Mutating a minibinder against a YolD-like protein

The target is a YolD-like family protein from Bacillales.

Target sequence: MQKSYTRWHGLFVSEHPSPATDEPIIDPQPLLSASERRDIHEMLAIAFERKCPVFIQSWQDRHFHYHRGTIRQIDEEQEILIYLDPFGEWPLSLNTITSVHMLE

Starting binder sequence: MFFFFLIFLKYVKKKYENYLEEQKKIVYKIFKKQKNEGDDDIPESLKKAIKNLVRDTYKKMKIYLKREIKKLKK

The predicted pose of the binder on its target:
């Protein structure tokens, strides 16, 4: 059975992994393997077919971003996903996605 | 009419708060799962994830509110 989630990223948040608090740091861009990217795309396709809500982590503008909703459209040619949440429909670039978790 | 606008603003604020709380619960569940797998950076990762989540949700709420106000002007 396929896993309902991918590995959560964020472990590479600082050059100083010490317990220092409140330091302003930029999220380093995670390195995803080809197989990790493939797993994300498969999971998104499964969630879309099942109409299963998803929780998505993406990386852009030097920060992780978080998205929750139901997938309305996946356009592989334009590399865009559209999802619905309580505030509307939002586009999300597939190539920025770093983690996916299917919600029940 | 002005009274109904204030009620709408309260509704949007509650919608934002409820949605944010649900997303925090999801992040906490993911954190618990990673903690069981021995991730030493979990406390800092959780703090940063919550900060980013608050920022992202607030931005969406602002865009939503702006769009709804434009509809009222039309």
């Amino acid at each position: 059975m396929q896993k309902s989630y991918t590995r959560w990223h964020g472990l590479f948040v600082s050059e100083h992994p010490s317990p220092a608090t409140d330091e302003p740091i930029i999220d380093p861009q995670p390195l995803l393997s080809a197989s990790e990217r493939r797993d994300i795309h498969e999971m998104l396709a499964i969630a879309f077919e099942r109409k299963c809500p998803v929780f998505i982590q993406s990386w852009q503008d030097r920060h992780f971003h978080y998205h929750r909703g139901t997938i309305r459209q996946i356009d592989e040619e334009q590399e865009i996903l559209i999802y619905l949440d309580p505030f509307g429909e939002w586009p999300l670039s597939l190539n920025t996605i770093t983690s996916v978790h299917m919600l029940e | 009419m002005f009274f109904f606008f204030l009620i709408f603003l309260k509704y949007v604020k509650k919608k934002y708060e409820n949605y944010l709380e649900e997303q925090k619960k999801i992040v906490y569940k993911i954190f618990k799962k990673q903690k069981n797998e021995g991730d030493d950076d979990i406390p800092e990762s959780l703090k940063k994830a919550i900060k980013n989540l608050v920022r992202d949700t607030y931005k969406k709420m602002k865009i939503y509110l702006k769009r709804e106000i434009k509809k009222l002007k039309k």

All structures and binding effects described here come from computation, not from measurement.

What happens when the binder takes I26M in its first helix and R67Y in its second? The design is level with the start by the score, so neither mutation is kept. Like the isoleucine, Met26 rests on the target's Phe55 and Leu103, and it also reaches His101. Tyr67 gives up the arginine's packing on target Trp90, and binder Glu22 loses its salt bridge to target Arg68. Gains and losses may cancel.

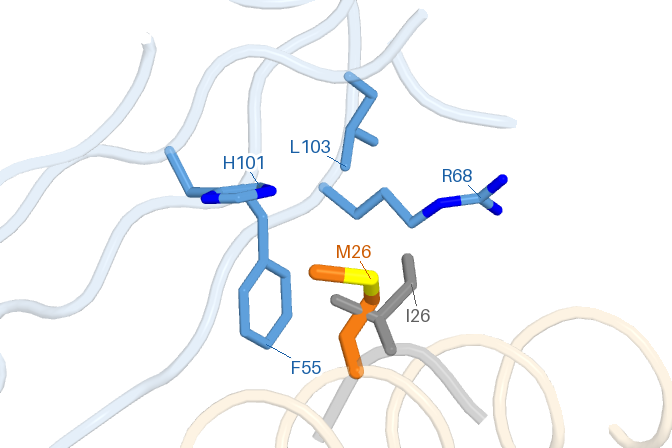
I26M beside target Phe55, Arg68, His101 and Leu103, with the old side chain in gray, the new one in orange and the target's residues in blue. In every panel, a dashed line is a polar contact in that particular model; some don't hold up in repeat predictions, and the text doesn't count them.

And K47R, in the second helix? The score is essentially unchanged, and the starting design stays. Neither lysine nor arginine holds a lasting contact with the target here, so exchanging one positive side chain for another has little to act on.

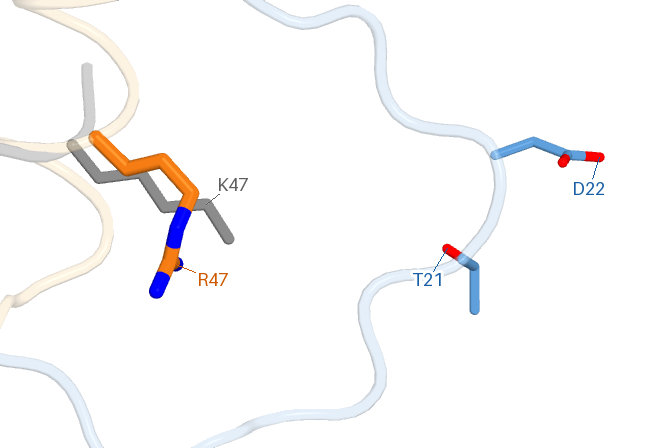
K47R with target Thr21 and Asp22.

What does L53I do, further along that helix? This design is superior by the score and becomes the best design so far. The leucine only grazes the target's Tyr66, whereas the isoleucine packs against it. The two are the same size, but isoleucine branches closer to the backbone, which probably puts its nonpolar surface where the ring can meet it.

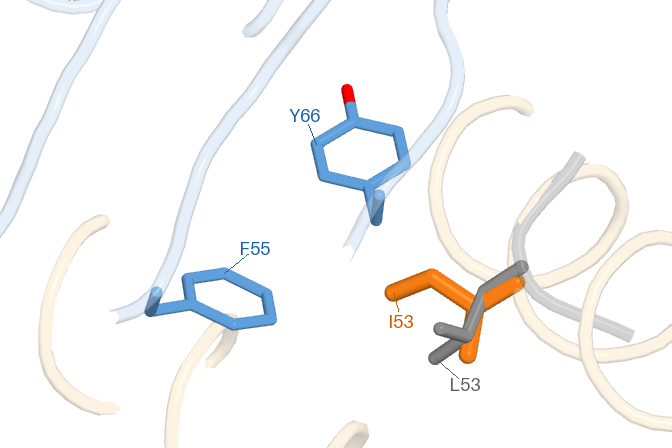
L53I with target Phe55 and Tyr66.

Suppose each helix receives a methionine, through K15M and Y64M? The result ties with the best design so far and is set aside. Met15 still lies against target Pro86 and Phe87, though without the lysine's hydrogen bond to the Pro86 backbone. Met64 takes over the tyrosine's contact with Phe87. This loop of the target seems to accept flexible nonpolar chains in place of the originals.

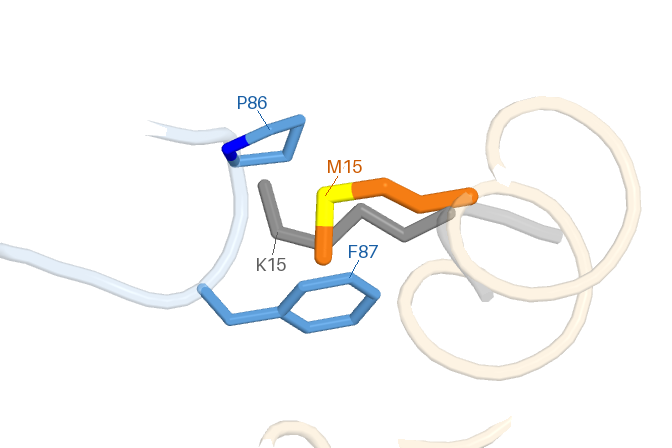
K15M with target Pro86 and Phe87.

How does the binder fare with Y19F in the first helix and K60R in the second? The pair is superior by the score, and both mutations are carried forward. Phe19 loses the tyrosine's hydrogen bond to the backbone of target Arg68 but still packs on Arg68, Asp85, Pro86 and Phe87. Arg60 keeps the lysine's salt bridge to target Asp85, hydrogen bond to Tyr83 and packing on Trp90. It leaves Phe87 and adds a hydrogen bond to the Tyr66 backbone. Arginine's broad tip can serve several oxygen atoms at once, a plausible source of the gain, but the two mutations cannot be credited separately.

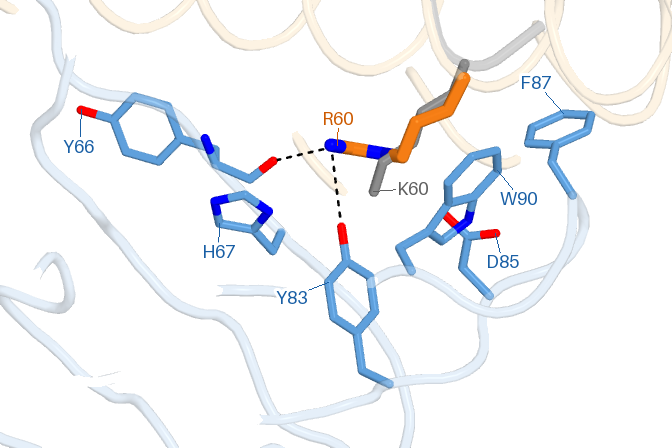
K60R with target Tyr66, His67, Tyr83, Asp85, Phe87 and Trp90.

What of K48Y and D56K, both in the second helix? By the score the design is no different, and it is not adopted. Tyr48 gives up the lysine's salt bridge to target Asp27, keeps contact with Ile25 and His63, and adds packing on His16. Lys56 trades the aspartate's hydrogen bond to target His65 for one to His67, while still bonding to the Tyr66 backbone. Since even a reversed charge is tolerated in this pairing, hydrogen bonding may matter more at position 56 than the sign of the charge.

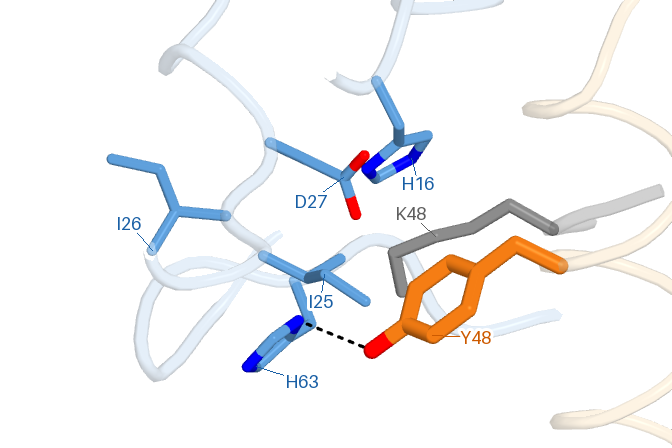
K48Y with target His16, Ile25, Ile26, Asp27 and His63.

Does R55K, in the same helix, change anything? The score stays about where it was, and Arg55 remains. The arginine merely brushes target His63, Phe64 and His65, and the lysine has no persistent contact, so there is apparently little to lose.

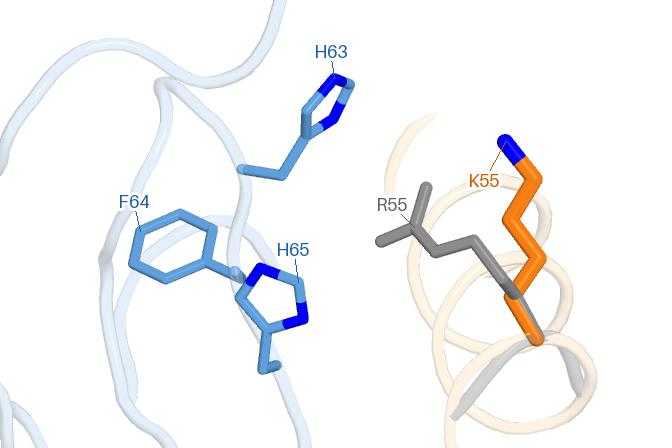
R55K with target His63, Phe64 and His65.

Now take Y64K and R67K, toward the end of the second helix: what follows? This design is inferior by the score and is dropped. Lys64 still touches target Phe87, but Lys67 does not hold the arginine's contact with Trp90. That contact also disappeared with R67Y, at no net cost, so it is an incomplete explanation. A charged lysine may be a poorer partner for Phe87 than tyrosine or methionine, though the paired mutations leave the cause open.

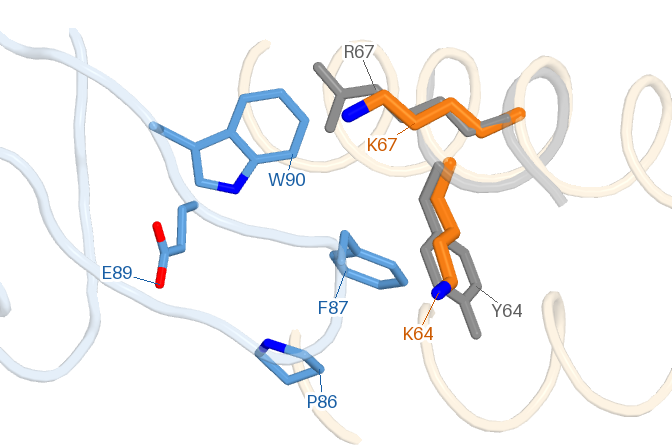
Y64K and R67K with target Pro86, Phe87, Glu89 and Trp90.

What if the second helix takes R55V? The design comes out even by the score, and the best design so far stands. Valine loses the arginine's faint touch on target His63, Phe64 and His65. With a short nonpolar residue doing as well as either long positive one, position 55 appears to contribute little.

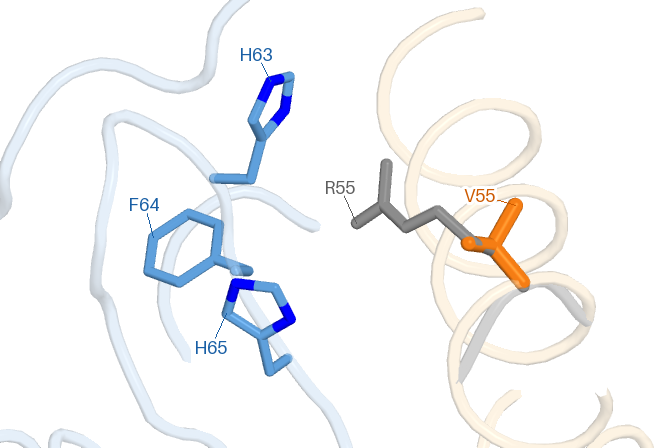
R55V with target His63, Phe64 and His65.

Where do V27Y and Q34K, both in the first helix, take the design? It is superior by the score and becomes the new best design so far. Val27 only skims target Leu11 and Phe55, while the larger Tyr27 packs on Phe55 and Tyr66, aromatic neighbors well suited to another ring. Lys34 abandons the glutamine's contacts with target Arg7, Trp8 and Phe12 and only just reaches His101. The binder also settles into a different pose, in which its Tyr16 packs on target Val13 and hydrogen bonds to the Glu15 backbone, and its Leu20 meets Glu15. The gain could come from either mutation or from the rearrangement as a whole.

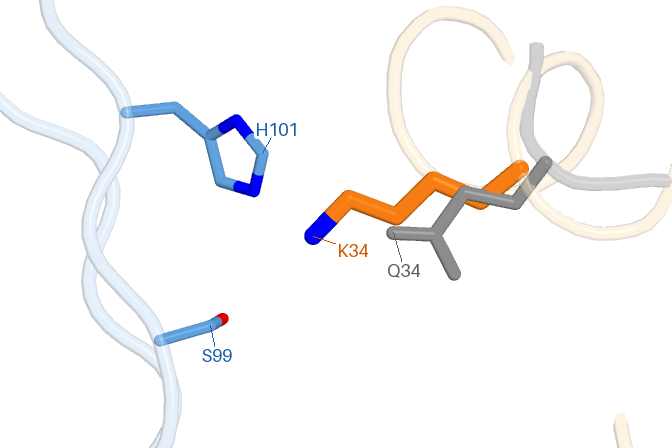
Q34K with target Ser99 and His101, the old binder laid onto the new pose.

How about Q23S in the first helix with Y64H in the second? The score shows no real difference, and neither is retained. Serine, though shorter, preserves the glutamine's hydrogen bond to target Arg68. His64 keeps a ring against target Phe87 and adds a hydrogen bond to its backbone, with no evident net benefit.

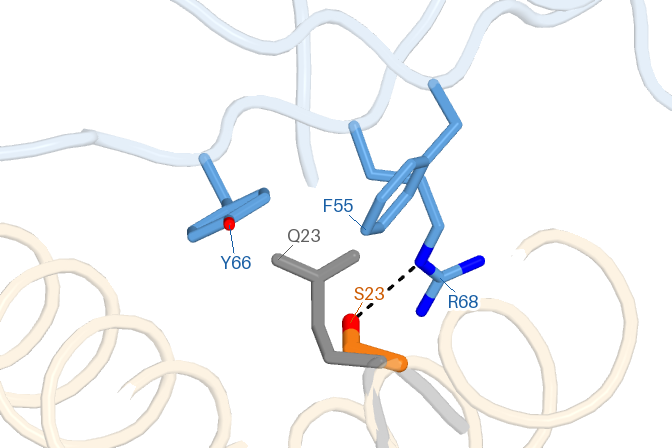
Q23S with target Phe55, Tyr66 and Arg68.

What comes of Y58K, in the second helix? The mutation is inferior by the score, so Tyr58 stays. The tyrosine packs on target Val13, His16 and Pro17, whereas lysine finds no stable partner. The pose moves, and binder Tyr16 and Leu20 lose their contacts with the same target loop. A broad ring probably gives this loop a surface to rest on that a thin, charged chain cannot supply.

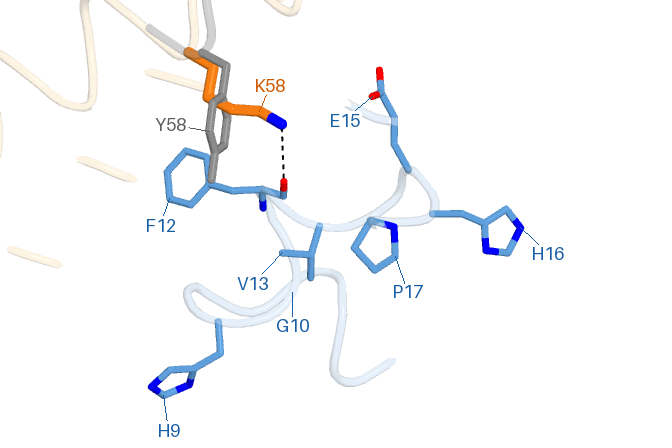
Y58K with target His9, Gly10, Phe12, Val13, Glu15, His16 and Pro17.

And R60F, a little further on? By the score it is inferior by a wide margin, and it is discarded. Phenylalanine still packs on target Trp90, but it can form neither the salt bridge to Asp85 nor the hydrogen bonds to Tyr83 and the Tyr66 backbone. Again the pose shifts, and binder Tyr16 and Leu20 come away from the target. Lysine and arginine both satisfy Asp85 and Tyr83, which suggests that this site needs a positive hydrogen bond donor and that packing alone is not enough.

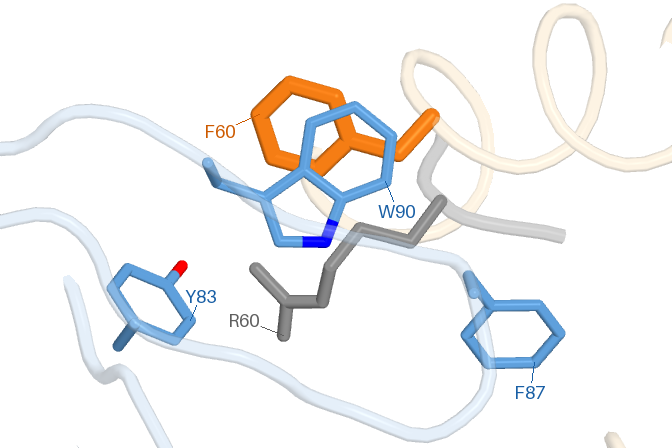
R60F with target Tyr83, Phe87 and Trp90, the old binder laid onto the new pose.

What happens with L9F in the first helix and D56A in the second? The design is greatly inferior by the score, and both mutations are left behind. Phe9 reaches target Trp8, where the leucine had no regular contact. Ala56 loses the aspartate's hydrogen bonds to target His65 and the Tyr66 backbone, and binder Lys15 and Tyr16 lose their bonds to the target's backbone too. Lysine at 56 kept the Tyr66 bond and was tolerated, so removing the polar side chain is a likely cause, although Phe9 may share the responsibility.

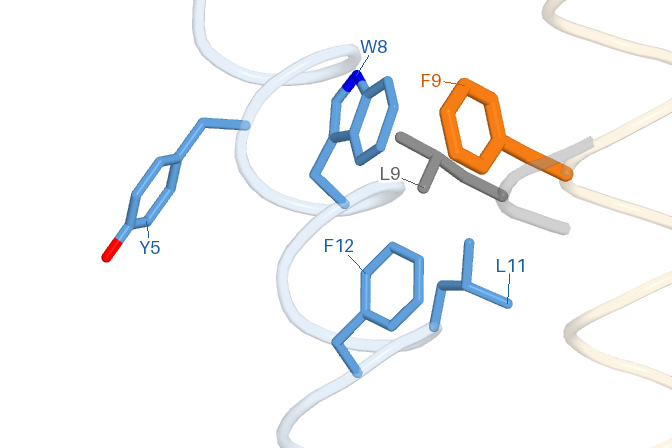
L9F with target Tyr5, Trp8, Leu11 and Phe12.

What does K15T do in the first helix? It is on a par with the best design so far, which stays in place. Threonine packs on target Pro86 and Phe87 but, like methionine earlier, lacks the hydrogen bond to the Pro86 backbone. That bond, and the lysine's charge, appear dispensable.

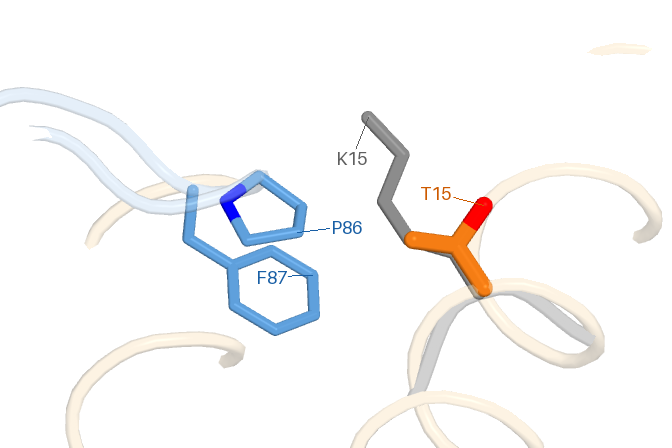
K15T with target Pro86 and Phe87.

Consider Y16F in the first helix with Y64H in the second: how do they compare? The pair is inferior by the score and goes no further. Phe16 loses the tyrosine's packing on target Val13 and Glu15 and its hydrogen bond to the Glu15 backbone, keeping only a glancing contact with Phe87. His64 still packs on Phe87. The pose shifts, and binder Leu20 and Lys24 part from target Glu15. Because Y64H was tolerated alongside Q23S, the missing hydroxyl at position 16 is the likelier explanation.

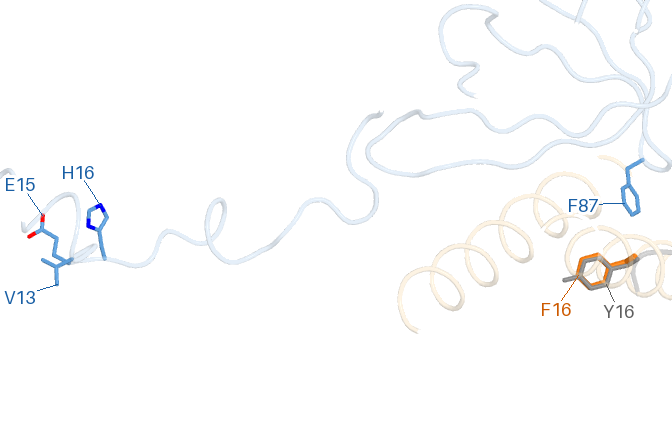
Y16F with target Val13, Glu15, His16 and Phe87.

What if K15T is joined by N52Q in the second helix? The score barely moves, and the pair is not kept. Thr15 packs on the target as it did alone. Asn52 hydrogen bonds to target Asp27 and the Phe64 backbone, while the longer glutamine bonds to His65 instead and lies along Phe64, His65 and Tyr66. One set of amide contacts seems to substitute for the other.

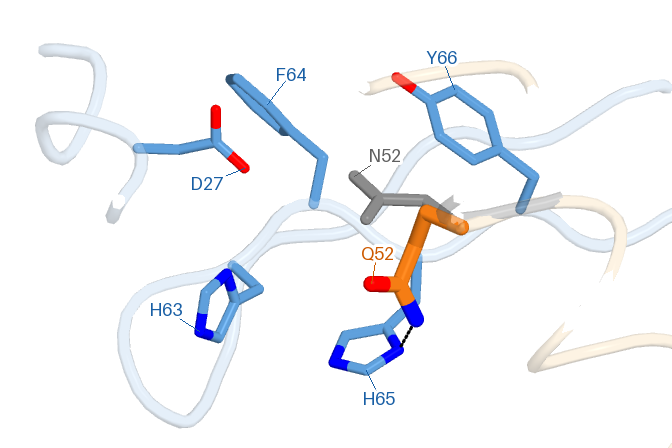
N52Q with target Asp27, His63, Phe64, His65 and Tyr66.

How do T57A and Y64H perform together in the second helix? They match the best design so far by the score without replacing it. Alanine removes only the threonine's marginal contact with target Phe87, and His64 packs on that residue and bonds to its backbone. Another neutral result with histidine supports the inference that Y16F caused the earlier decline.

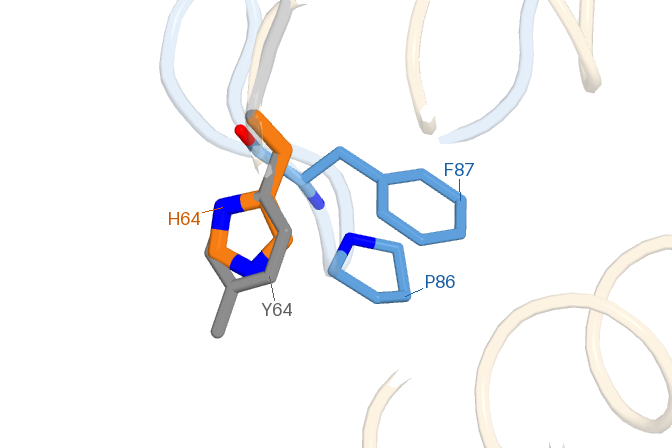
Y64H with target Pro86 and Phe87.

What about I50G, also in the second helix? The design is about equal by the score, and Ile50 is retained. The isoleucine scarcely touches target Glu15, and glycine makes no steady contact. Yet the pose shifts, binder Tyr16 and Tyr58 leave target Val13, and binder Lys24 loses its salt bridge to Glu15 while gaining contact with Phe12. These contacts do not explain why the score holds.

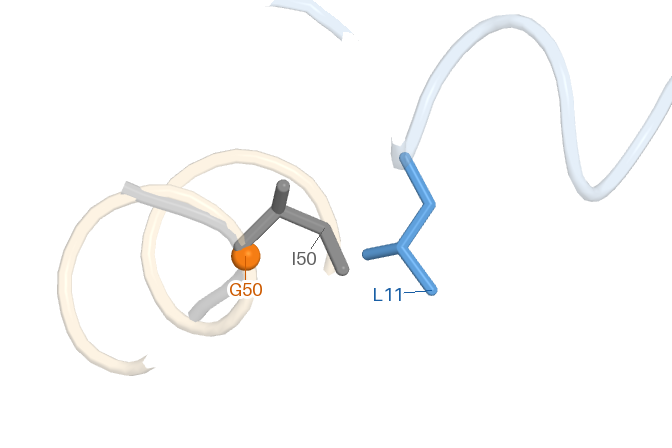
I50G with target Leu11, the old binder laid onto the new pose.

The best design overall carries Y19F, V27Y, Q34K, L53I and K60R. It is far superior to the start by the score, and its interface is predicted with confidence.

Final binder sequence: MFFFFLIFLKYVKKKYENFLEEQKKIYYKIFKKKKNEGDDDIPESLKKAIKNIVRDTYKRMKIYLKREIKKLKK

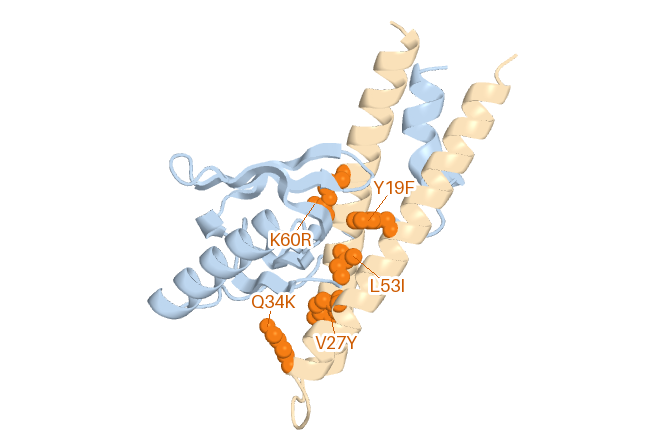
The whole final complex, with the target in pale blue, the binder in pale orange and the side chains that differ from the start as orange spheres.

So what does this target want from a binder? The predictions favor a long, positive hydrogen bond donor at binder position 60, with arginine linking target Asp85, Tyr83 and the Tyr66 backbone. They favor tyrosine at 58, and probably at 16, against the target's loop from Val13 to Pro17. Position 56 appears to need a polar side chain that reaches the Tyr66 backbone. The target's aromatic Phe55 and Tyr66 suit close nonpolar packing, from isoleucine at binder position 53 and, on less direct evidence, tyrosine at 27. Around target Pro86 and Phe87, the favored design has a ring at 19 and an uncharged side chain at 64.

Binder positions 15, 47 and 55 leave room for variation. The predictions argue most clearly against phenylalanine at 60 and lysine at 58. From paired mutations, they also caution against alanine at 56, phenylalanine at 16, and lysines at both 64 and 67.